# Interface replacements in an antibody Fv against a carrier domain-containing protein

The target is a carrier domain-containing protein from Actinomycetes.

Target sequence: MTAAMSRDTAETTVRTALRGFAPESYLRAVSEDDSLRATLELDSIDYLTFIERLSAARGARIEEDDYPRLATIRSCVDFLTER

Starting Fv, with heavy (HC) and light (LC) chains each numbered sequentially: VH: EVQLVQSGAEVKKPGASVKVSCKASGYSFSTSNFHWVRQAPGQGLEWIGYIDLGLGLPTYARKFQGRVTMTADTSTSTVYMELSSLRSEDTAVYYCAREPEELRGVIAYWGQGTLVTVSS VL: DVQVTQSPSSLSASVGDRVTITCRSSQSFPKPKFPNTASWYLHKPGKAPQLLIYETSKLASGVPDRFSGSGSGTDFTLTISSLQPEDFATYYCQQEYMDLYTFGQGTKVEIK

A model of the two together, with the target as the first chain:
């Protein structure tokens, strides 16, 4: 992993990775502790698309063992800023 | 408070390419999303696409897929739209526009427009 | 592909008139939890477009309150309660649909 993201950059990255799954007005209203899958009604393909977008943004693959950590905006930000 | 200043008018021949620039000041450039919209003479506004500077990923209207490229240079706070294989119907005023950080998905701040004329 | 159609294409009105412009999209967003919204723009020749309304009914900063928006589903309305001389312009609705942005064809509001 190259340099870690700032928390501001990580949050922008996470919210950008969600574009298209719901209208932007709804995406803006998602609380950082809301379940992404339940709140946005993401099916398995949608969720994998989201994961792939995060992987591209961080420049490294996200391992399947880490997927459970990517349930909310907050936990995604925590994950992206660790490294 | 946010200003978008676009490059000057261009005259091109059919088959050429044009690259329009849009320089932003104020606000966090690297997290902004920038749209390009055009208006041909006597026509309405037509959305071309946007570039997400956070991911560096553009999204293009289907009509322009394959002919348009959107890029950004964060060191100069400038976004670019390049349109290739120009035709006379590409004659238009091209606008860049920006989403406010607090209102993603809302095309709020607009540049002054750049006239591109494509003629034989 | 979503098409966005405005009605009327043009209208003539006098200062002080109430003006209503409608906008219809060809499709609703596929998840009922997330209804469509519309934005409205004013555009005059030689000037950049100006955002008037976003998220169907929210007034953009600095826009006079004679402008209002409403609607749901696929049908949206811009209303100008009392037309002013500076309001003669072309008006566009715009919708976001699955990360694509589409403008209506425009409605030209002319002085009678």
């Amino acid at each position: 992993m190259t340099a870690a993201m700032s928390r501001d950059t990580a949050e922008t990255t996470v919210r950008t990775a969600l574009r298209g799954f719901a209208p932007e007005s709804y995406l803006r209203a998602v609380s950082e502790d809301d379940s992404l899958r339940a709140t946005l009604e993401l099916d398995s393909i949608d969720y994998l698309t989201f994961i792939e977008r995060l992987s591209a943004a961080r420049g490294a693959r996200i391992e399947e063992d880490d997927y459970p950590r990517l349930a909310t905006i907050r936990s995604c930000v925590d994950f992206l800023t660790e490294r | 408070e946010v200003q978008l200043v676009q490059s000057g008018a261009e005259v091109k021949k059919p088959g050429a390419s044009v690259k329009v620039s849009c320089k932003a000041s104020g606000y966090s450039f690297s997290t902004s999303n920038f749209h390009w919209v055009r208006q041909a003479p006597g026509q309405g506004l037509e959305w071309i696409g946007y570039i997400d500077l956070g991911l560096g990923l553009p999204t293009y209207a289907r009509k322009f897929q394959g002919r348009v490229t959107m890029t950004a240079d964060t060191s100069t706070s400038t976004v670019y739209m390049e349109l290739s294989s120009l035709r006379s119907e590409d004659t238009a005023v091209y606008y860049c526009a920006r989403e406010p950080e607090e209102l993603r998905g809302v095309i709020a701040y607009w540049g002054q427009g750049t006239l591109v004329t494509v003629s034989s | 592909d979503v098409q966005v159609t405005q009605s009327p294409s043009s209208l003539s009105a006098s200062v002080g008139d109430r003006v209503t412009i409608t906008c219809r999209s060809s499709q609703s967003f596929p998840k009922p939890k997330f209804p469509n919204t519309a934005s409205w723009y004013l555009h005059k020749p030689g000037k950049a477009p100006q955002l008037l309304i976003y998220e169907t009914s929210k007034l953009a900063s600095g826009v006079p309150d004679r402008f209002s928006g409403s609607g749901s589903g696929t049908d949206f309305t811009l209303t100008i309660s009392s037309l002013q001389p500076e309001d003669f312009a072309t008006y566009y609705c715009q919708q976001e649909y699955m990360d694509l942005y589409t403008f209506g064809q425009g409605t030209k509001v002319e002085i009678k």

All structures and binding effects described here are computed predictions rather than experimental measurements.

## Contacts around target R19 and E24

The first variant, HC N33Y + HC E99Q, has weaker predicted binding than the starting design, which serves as the initial reference. HC N33 only grazes target R19, whereas HC E99 forms a salt bridge with it. The variant cannot be placed reliably on the target. Loss of the charge pair is a plausible cause, although the bulk of the tyrosine may also matter.

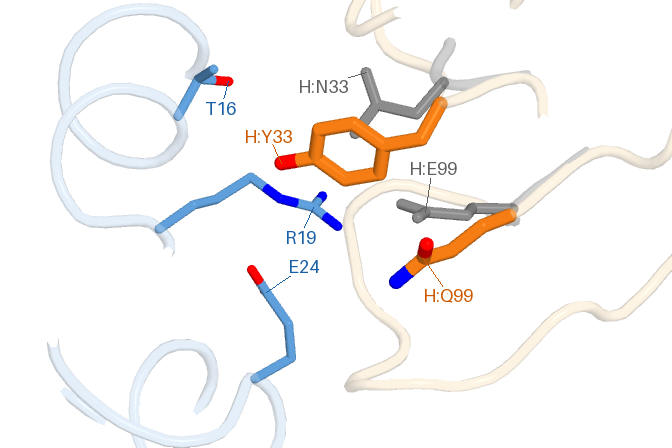
HC N33Y + HC E99Q is overlaid on the reference pose, with old side chains in gray, new ones in orange and target T16, R19 and E24 in blue. Each close-up shows one of several predicted models, with close polar atoms joined by dashes; the discussion ignores those that don't recur across predictions.

With LC K31W + LC E96F, predicted affinity decreases. LC K31 hydrogen-bonds to the backbone of target L40 and E41 and pairs with target D46, while LC E96 hydrogen-bonds to the backbone of target E24. No dependable pose emerges, and aromatic rings are unlikely to reproduce these polar interactions.

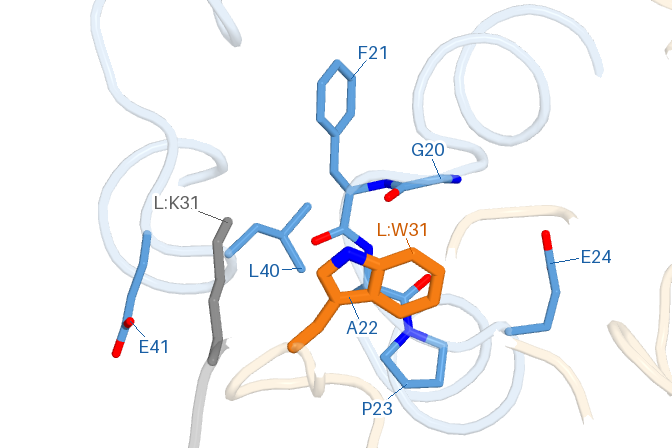
LC K31W is overlaid on the reference pose beside target G20 to E24, L40 and E41.

LC D99Q leaves predicted binding about the same and is not retained. The aspartate forms a salt bridge with target R19 but lies near the like charge of target E24. Glutamine instead rests against target R19 and G20, and LC E96 loses its hydrogen bond. Relief of repulsion may offset the lost attractions.

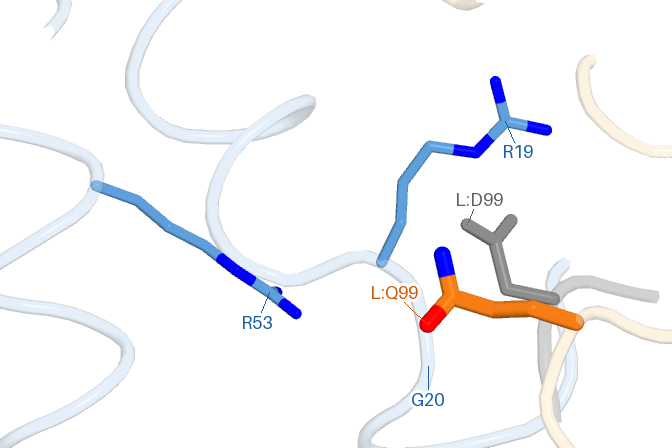
LC D99Q is shown with target R19, G20 and R53.

## CDR-H2 and the CDR3 loops

HC L103V is predicted to diminish binding. The leucine makes only marginal contact with target R28, yet the valine variant has no reliable pose. The contacts do not explain this result.

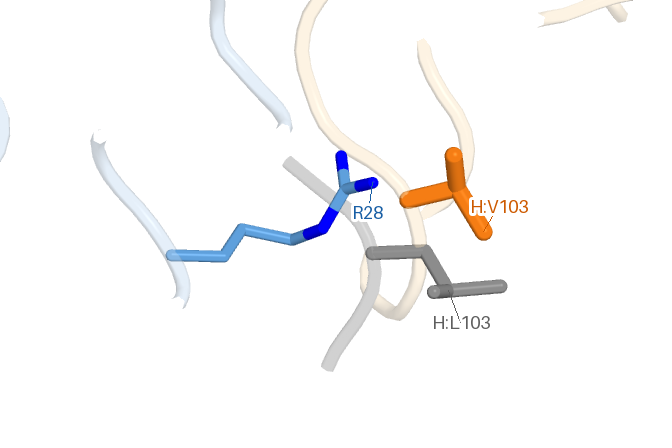
HC L103V is shown with target R28.

HC D52S is predicted to boost binding and becomes the reference. The aspartate packs against target T16 and hydrogen-bonds to it, whereas serine scarcely reaches it. HC R104 also leaves target T16 and is no longer close to the like charge of target R19. Meanwhile, LC F29 gains contact with target F21, and LC D99 with target R19. The benefit may come from removing a carboxylate that is costly to desolvate, or from the rearrangement around it.

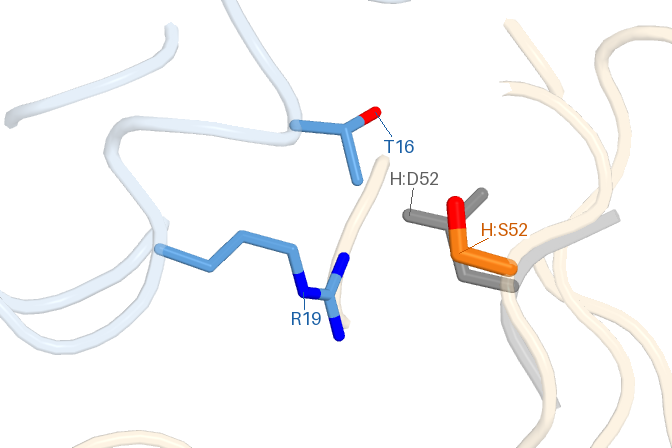
HC D52S is shown with target T16 and R19.

The variant HC G105R + LC D99L is expected to be a much weaker binder. HC G105 sits just within reach of target R19 and E24, and LC D99 forms a salt bridge with that arginine. The variant lacks a trustworthy pose. Adding a bulky cation near target R19 while removing an acidic partner probably disfavors the site, but the two effects cannot be separated.

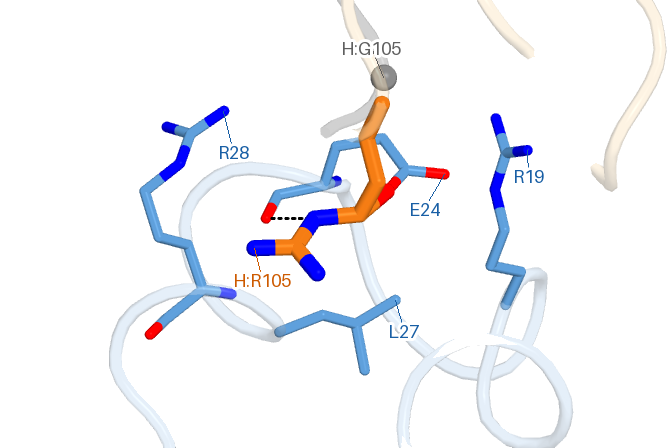
HC G105R is shown with target R19, E24, L27 and R28.

Predicted affinity is essentially unchanged by LC Y97F, so the tyrosine stays. Neither ring makes lasting contact with the target, which suggests that the hydroxyl contributes little.

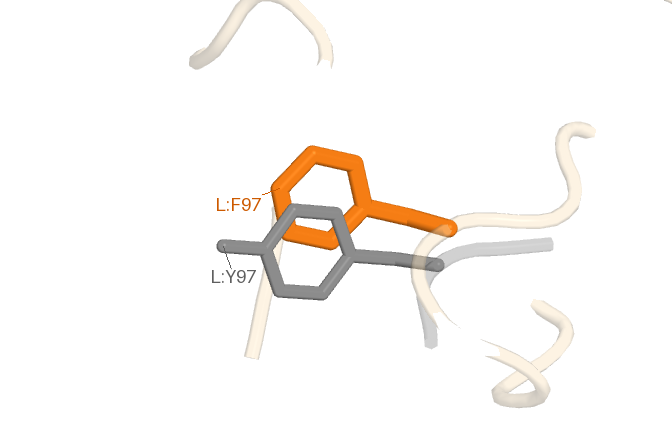
LC Y97F is shown with no target residue near enough to draw.

LC E96K sharply decreases predicted affinity. Charge reversal might seem helpful beside target E24, but the binder's glutamate also hydrogen-bonds to that residue's backbone, and the lysine variant cannot be positioned with confidence. Neither lysine nor the earlier phenylalanine can accept such a bond through its side chain, so this role may outweigh the nearby like charge.

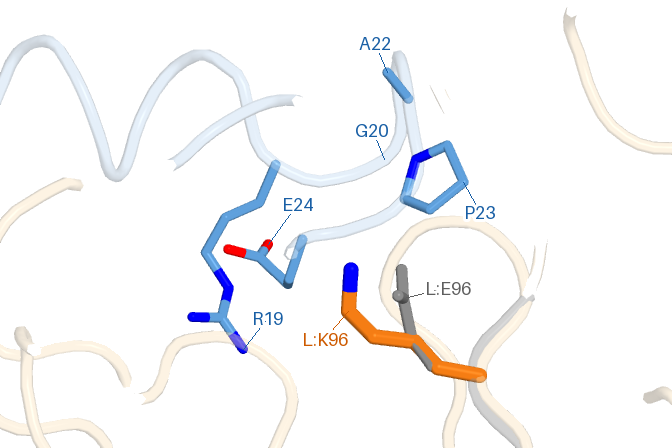
LC E96K is overlaid on the reference pose beside target R19, G20 and A22 to E24.

## CDR-L1 and CDR-H3 along target F21 to R28

Predicted binding is weaker with LC F34V. Phenylalanine lies against target A22, P23, Y26 and L40, whereas valine no longer reaches target L40. Hydrogen bonds are also lost between LC K31 and target E41, LC K33 and target T39, and HC R104 and target R28. New contacts, including a salt bridge from LC D99 to target R53, evidently do not compensate. The large ring probably seats the surrounding loop.

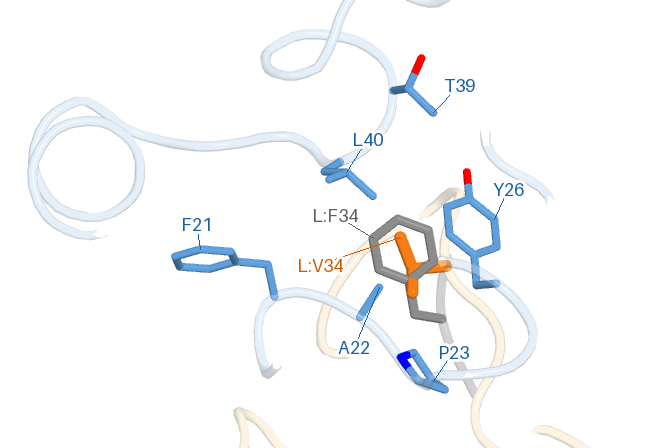
LC F34V is shown with target F21 to P23, Y26, T39 and L40.

LC F29Y increases predicted affinity and is carried forward. Phenylalanine contacts target F21, A22 and P23, and tyrosine keeps only the A22 and P23 contacts. LC K33 takes over from LC P35 against target Y26, and LC E96 gains packing against target E24. The new hydroxyl has no evident partner on the target, so the benefit may be indirect.

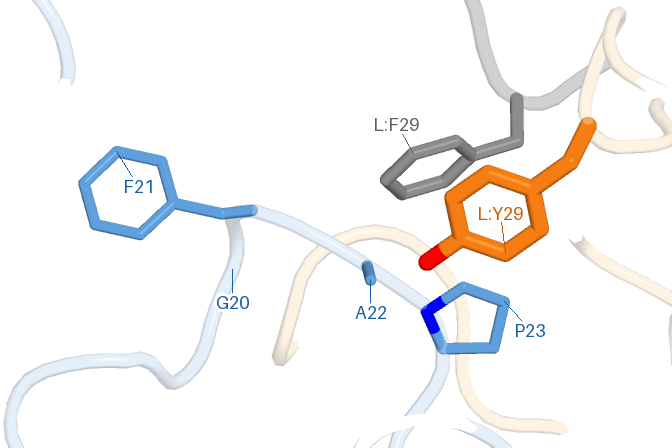
LC F29Y is shown with target G20 to P23.

HC R104P + LC P35K is expected to give a stronger binder and becomes the reference. HC R104 reaches target T12 and R15 and uses its backbone to hydrogen-bond to target R28. Proline gives up the former contacts but keeps the backbone bond and packs against target R28. LC position 35 only skims target P23 and S25 with either residue, and LC Y29 loses contact with target A22. A stiffer CDR-H3 could explain the gain, though neither replacement is tested alone.

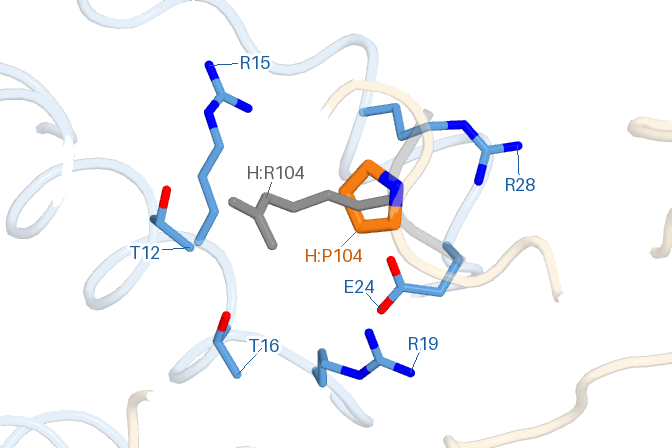
HC R104P is shown with target T12, R15, T16, R19, E24 and R28.

## The CDR2 loops at target T16 and R28

With HC S52P, predicted binding is far weaker. Proline packs against target T16, which serine hardly contacts, but HC L55 shifts from target T16 and A17 to target T9 and A57, and HC T31 loses target T9. Proline's restricted backbone likely reshapes CDR-H2 at a cost greater than its own contact is worth.

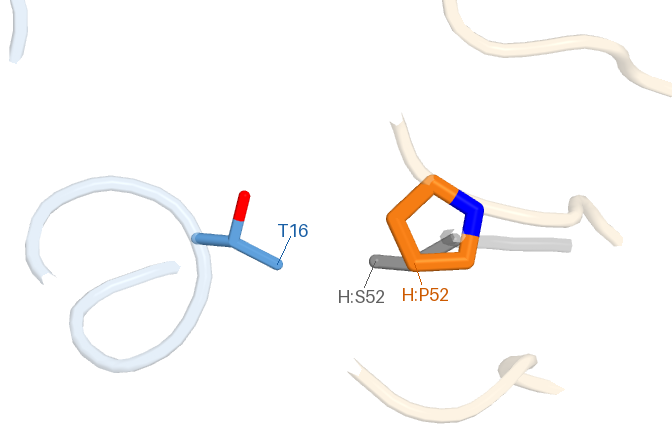
HC S52P is shown with target T16.

LC E55W is predicted to diminish binding greatly. The glutamate rests on target S25 and forms a salt bridge with target R28. Tryptophan merely lies against that arginine, which also loses its hydrogen bond to the HC P104 backbone. Aromatic contact appears to be a poor substitute for these polar interactions.

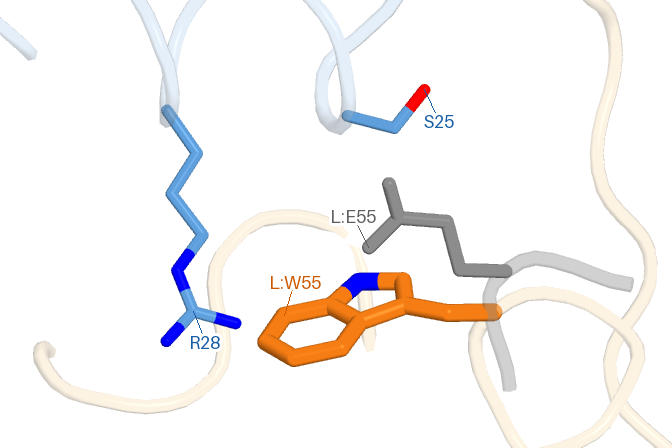
LC E55W is shown with target S25 and R28.

HC S52I has little effect on predicted affinity, and serine is kept. Isoleucine packs against target R19, where serine only brushes target T16, and contacts elsewhere are both gained and lost. Its tolerance suggests that the advantage of serine over aspartate lies in neutrality more than in small size.

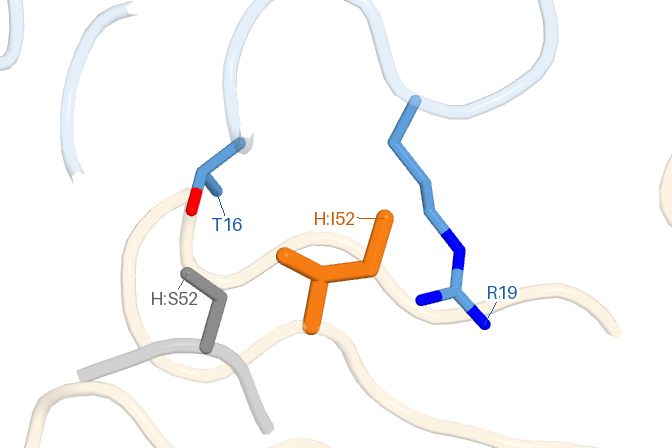
HC S52I is shown with target T16 and R19.

## Loops facing target T12 to R28

Predicted affinity decreases with HC G54H + HC G105E. Both glycines make minimal contact, whereas histidine meets target T12 and T16 and glutamate meets target R19 and E24. However, the glutamate brings a like charge close to target E24, and HC P104 loses both its hydrogen bond and its packing with target R28. Disturbance of CDR-H3 is a reasonable explanation, but the histidine's share is unknown.

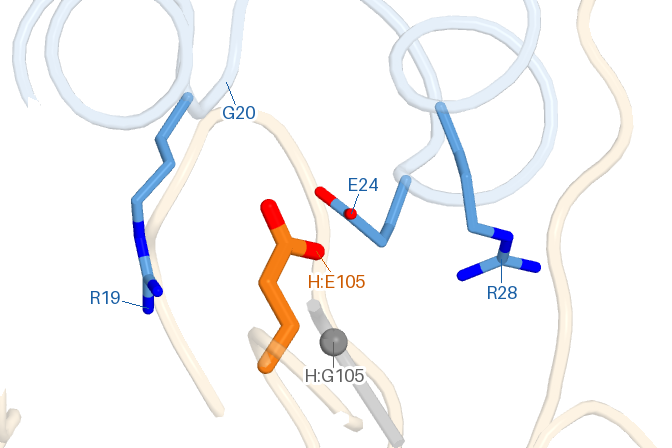
HC G105E is shown with target R19, G20, E24 and R28.

HC G54I + HC E102R gives stronger predicted binding, and both replacements enter the reference. Where glycine only grazes target A57, isoleucine lies across target T12, T13 and T16, whose methyl groups suit an aliphatic partner. HC position 102 goes from no stable contact to a glancing one with target R28. The new packing is the more obvious explanation, although the pair does not isolate it.

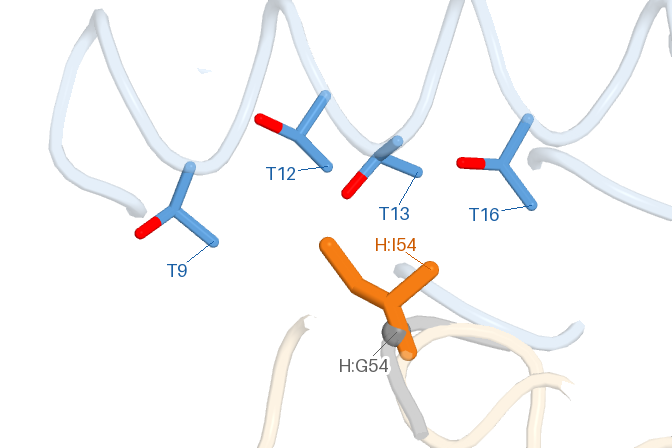
HC G54I is shown with target T9, T12, T13 and T16.

The variant LC F34L + LC M98Y is expected to be a weaker binder. Leucine, like valine before it, keeps target A22, P23 and Y26 but misses target L40. Tyrosine gains contact with target F21, whereas methionine only skims target G20. The parallel with LC F34V points to loss of the phenyl ring, without excluding a cost from the tyrosine.

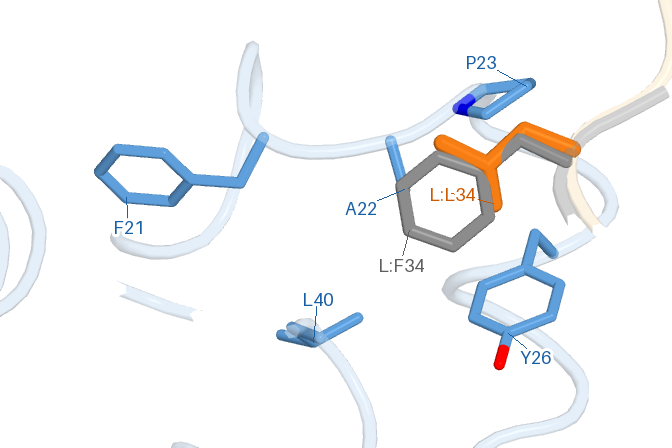
LC F34L is shown with target F21 to P23, Y26 and L40.

With HC R102S, predicted binding holds steady, and the reference is unchanged. Both residues make only slight contact with target R28. The arginine itself therefore seems dispensable, leaving HC I54, removal of the HC E102 charge, or both as the likely source of the earlier gain.

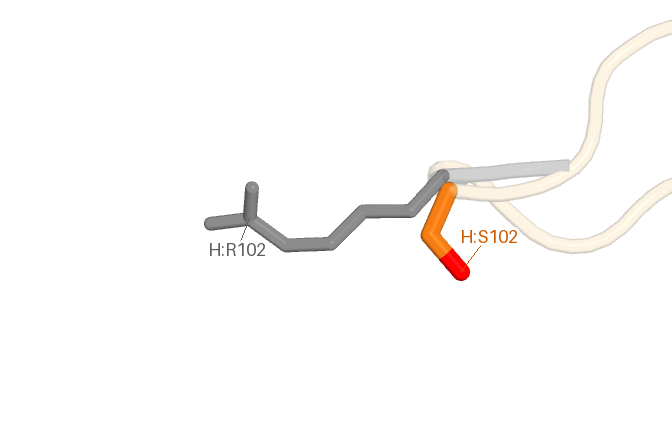
HC R102S is shown with no target residue close enough to include.

## The complete interface

The best design carries HC D52S + HC G54I + HC E102R + HC R104P + LC F29Y + LC P35K. Its predicted binding is far stronger than that of the starting design, and its interface is modelled with confidence.

Final sequence: VH: EVQLVQSGAEVKKPGASVKVSCKASGYSFSTSNFHWVRQAPGQGLEWIGYISLILGLPTYARKFQGRVTMTADTSTSTVYMELSSLRSEDTAVYYCAREPERLPGVIAYWGQGTLVTVSS VL: DVQVTQSPSSLSASVGDRVTITCRSSQSYPKPKFKNTASWYLHKPGKAPQLLIYETSKLASGVPDRFSGSGSGTDFTLTISSLQPEDFATYYCQQEYMDLYTFGQGTKVEIK

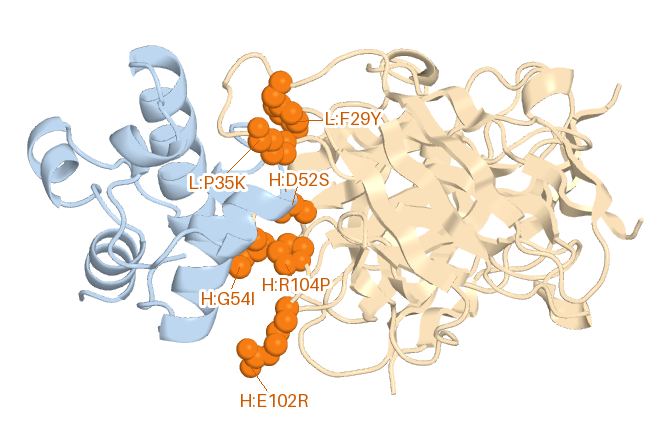
The final complex is shown with the target in pale blue, the binder in pale orange and side chains that differ from the start as orange spheres.

The predictions favor acidic partners for the target's arginines: HC E99 at target R19, supported by hydrogen bonds from HC Y50 and LC Y101, and LC E55 at target R28, supported by the HC P104 backbone. They also favor a hydrogen-bond acceptor at LC position 96 for the backbone of target E24, while LC position 99 tolerates a neutral amide. LC K31 and LC K33 supply donors to the backbone of target T39 to E41.

For packing, the models prefer phenylalanine at LC position 34, where it reaches target L40, and tyrosine at LC position 29, beside target P23. Along the target's threonine-rich helix, they favor an uncharged residue other than proline at HC position 52 and, less certainly, aliphatic side chains at HC positions 54 and 55.

They disfavor shrinking LC F34 or HC L103, reversing the charge of LC E96, and exchanging LC E55 for a bulky aromatic. Charged replacements of HC G105 also appear unfavorable, although that evidence comes only from paired replacements.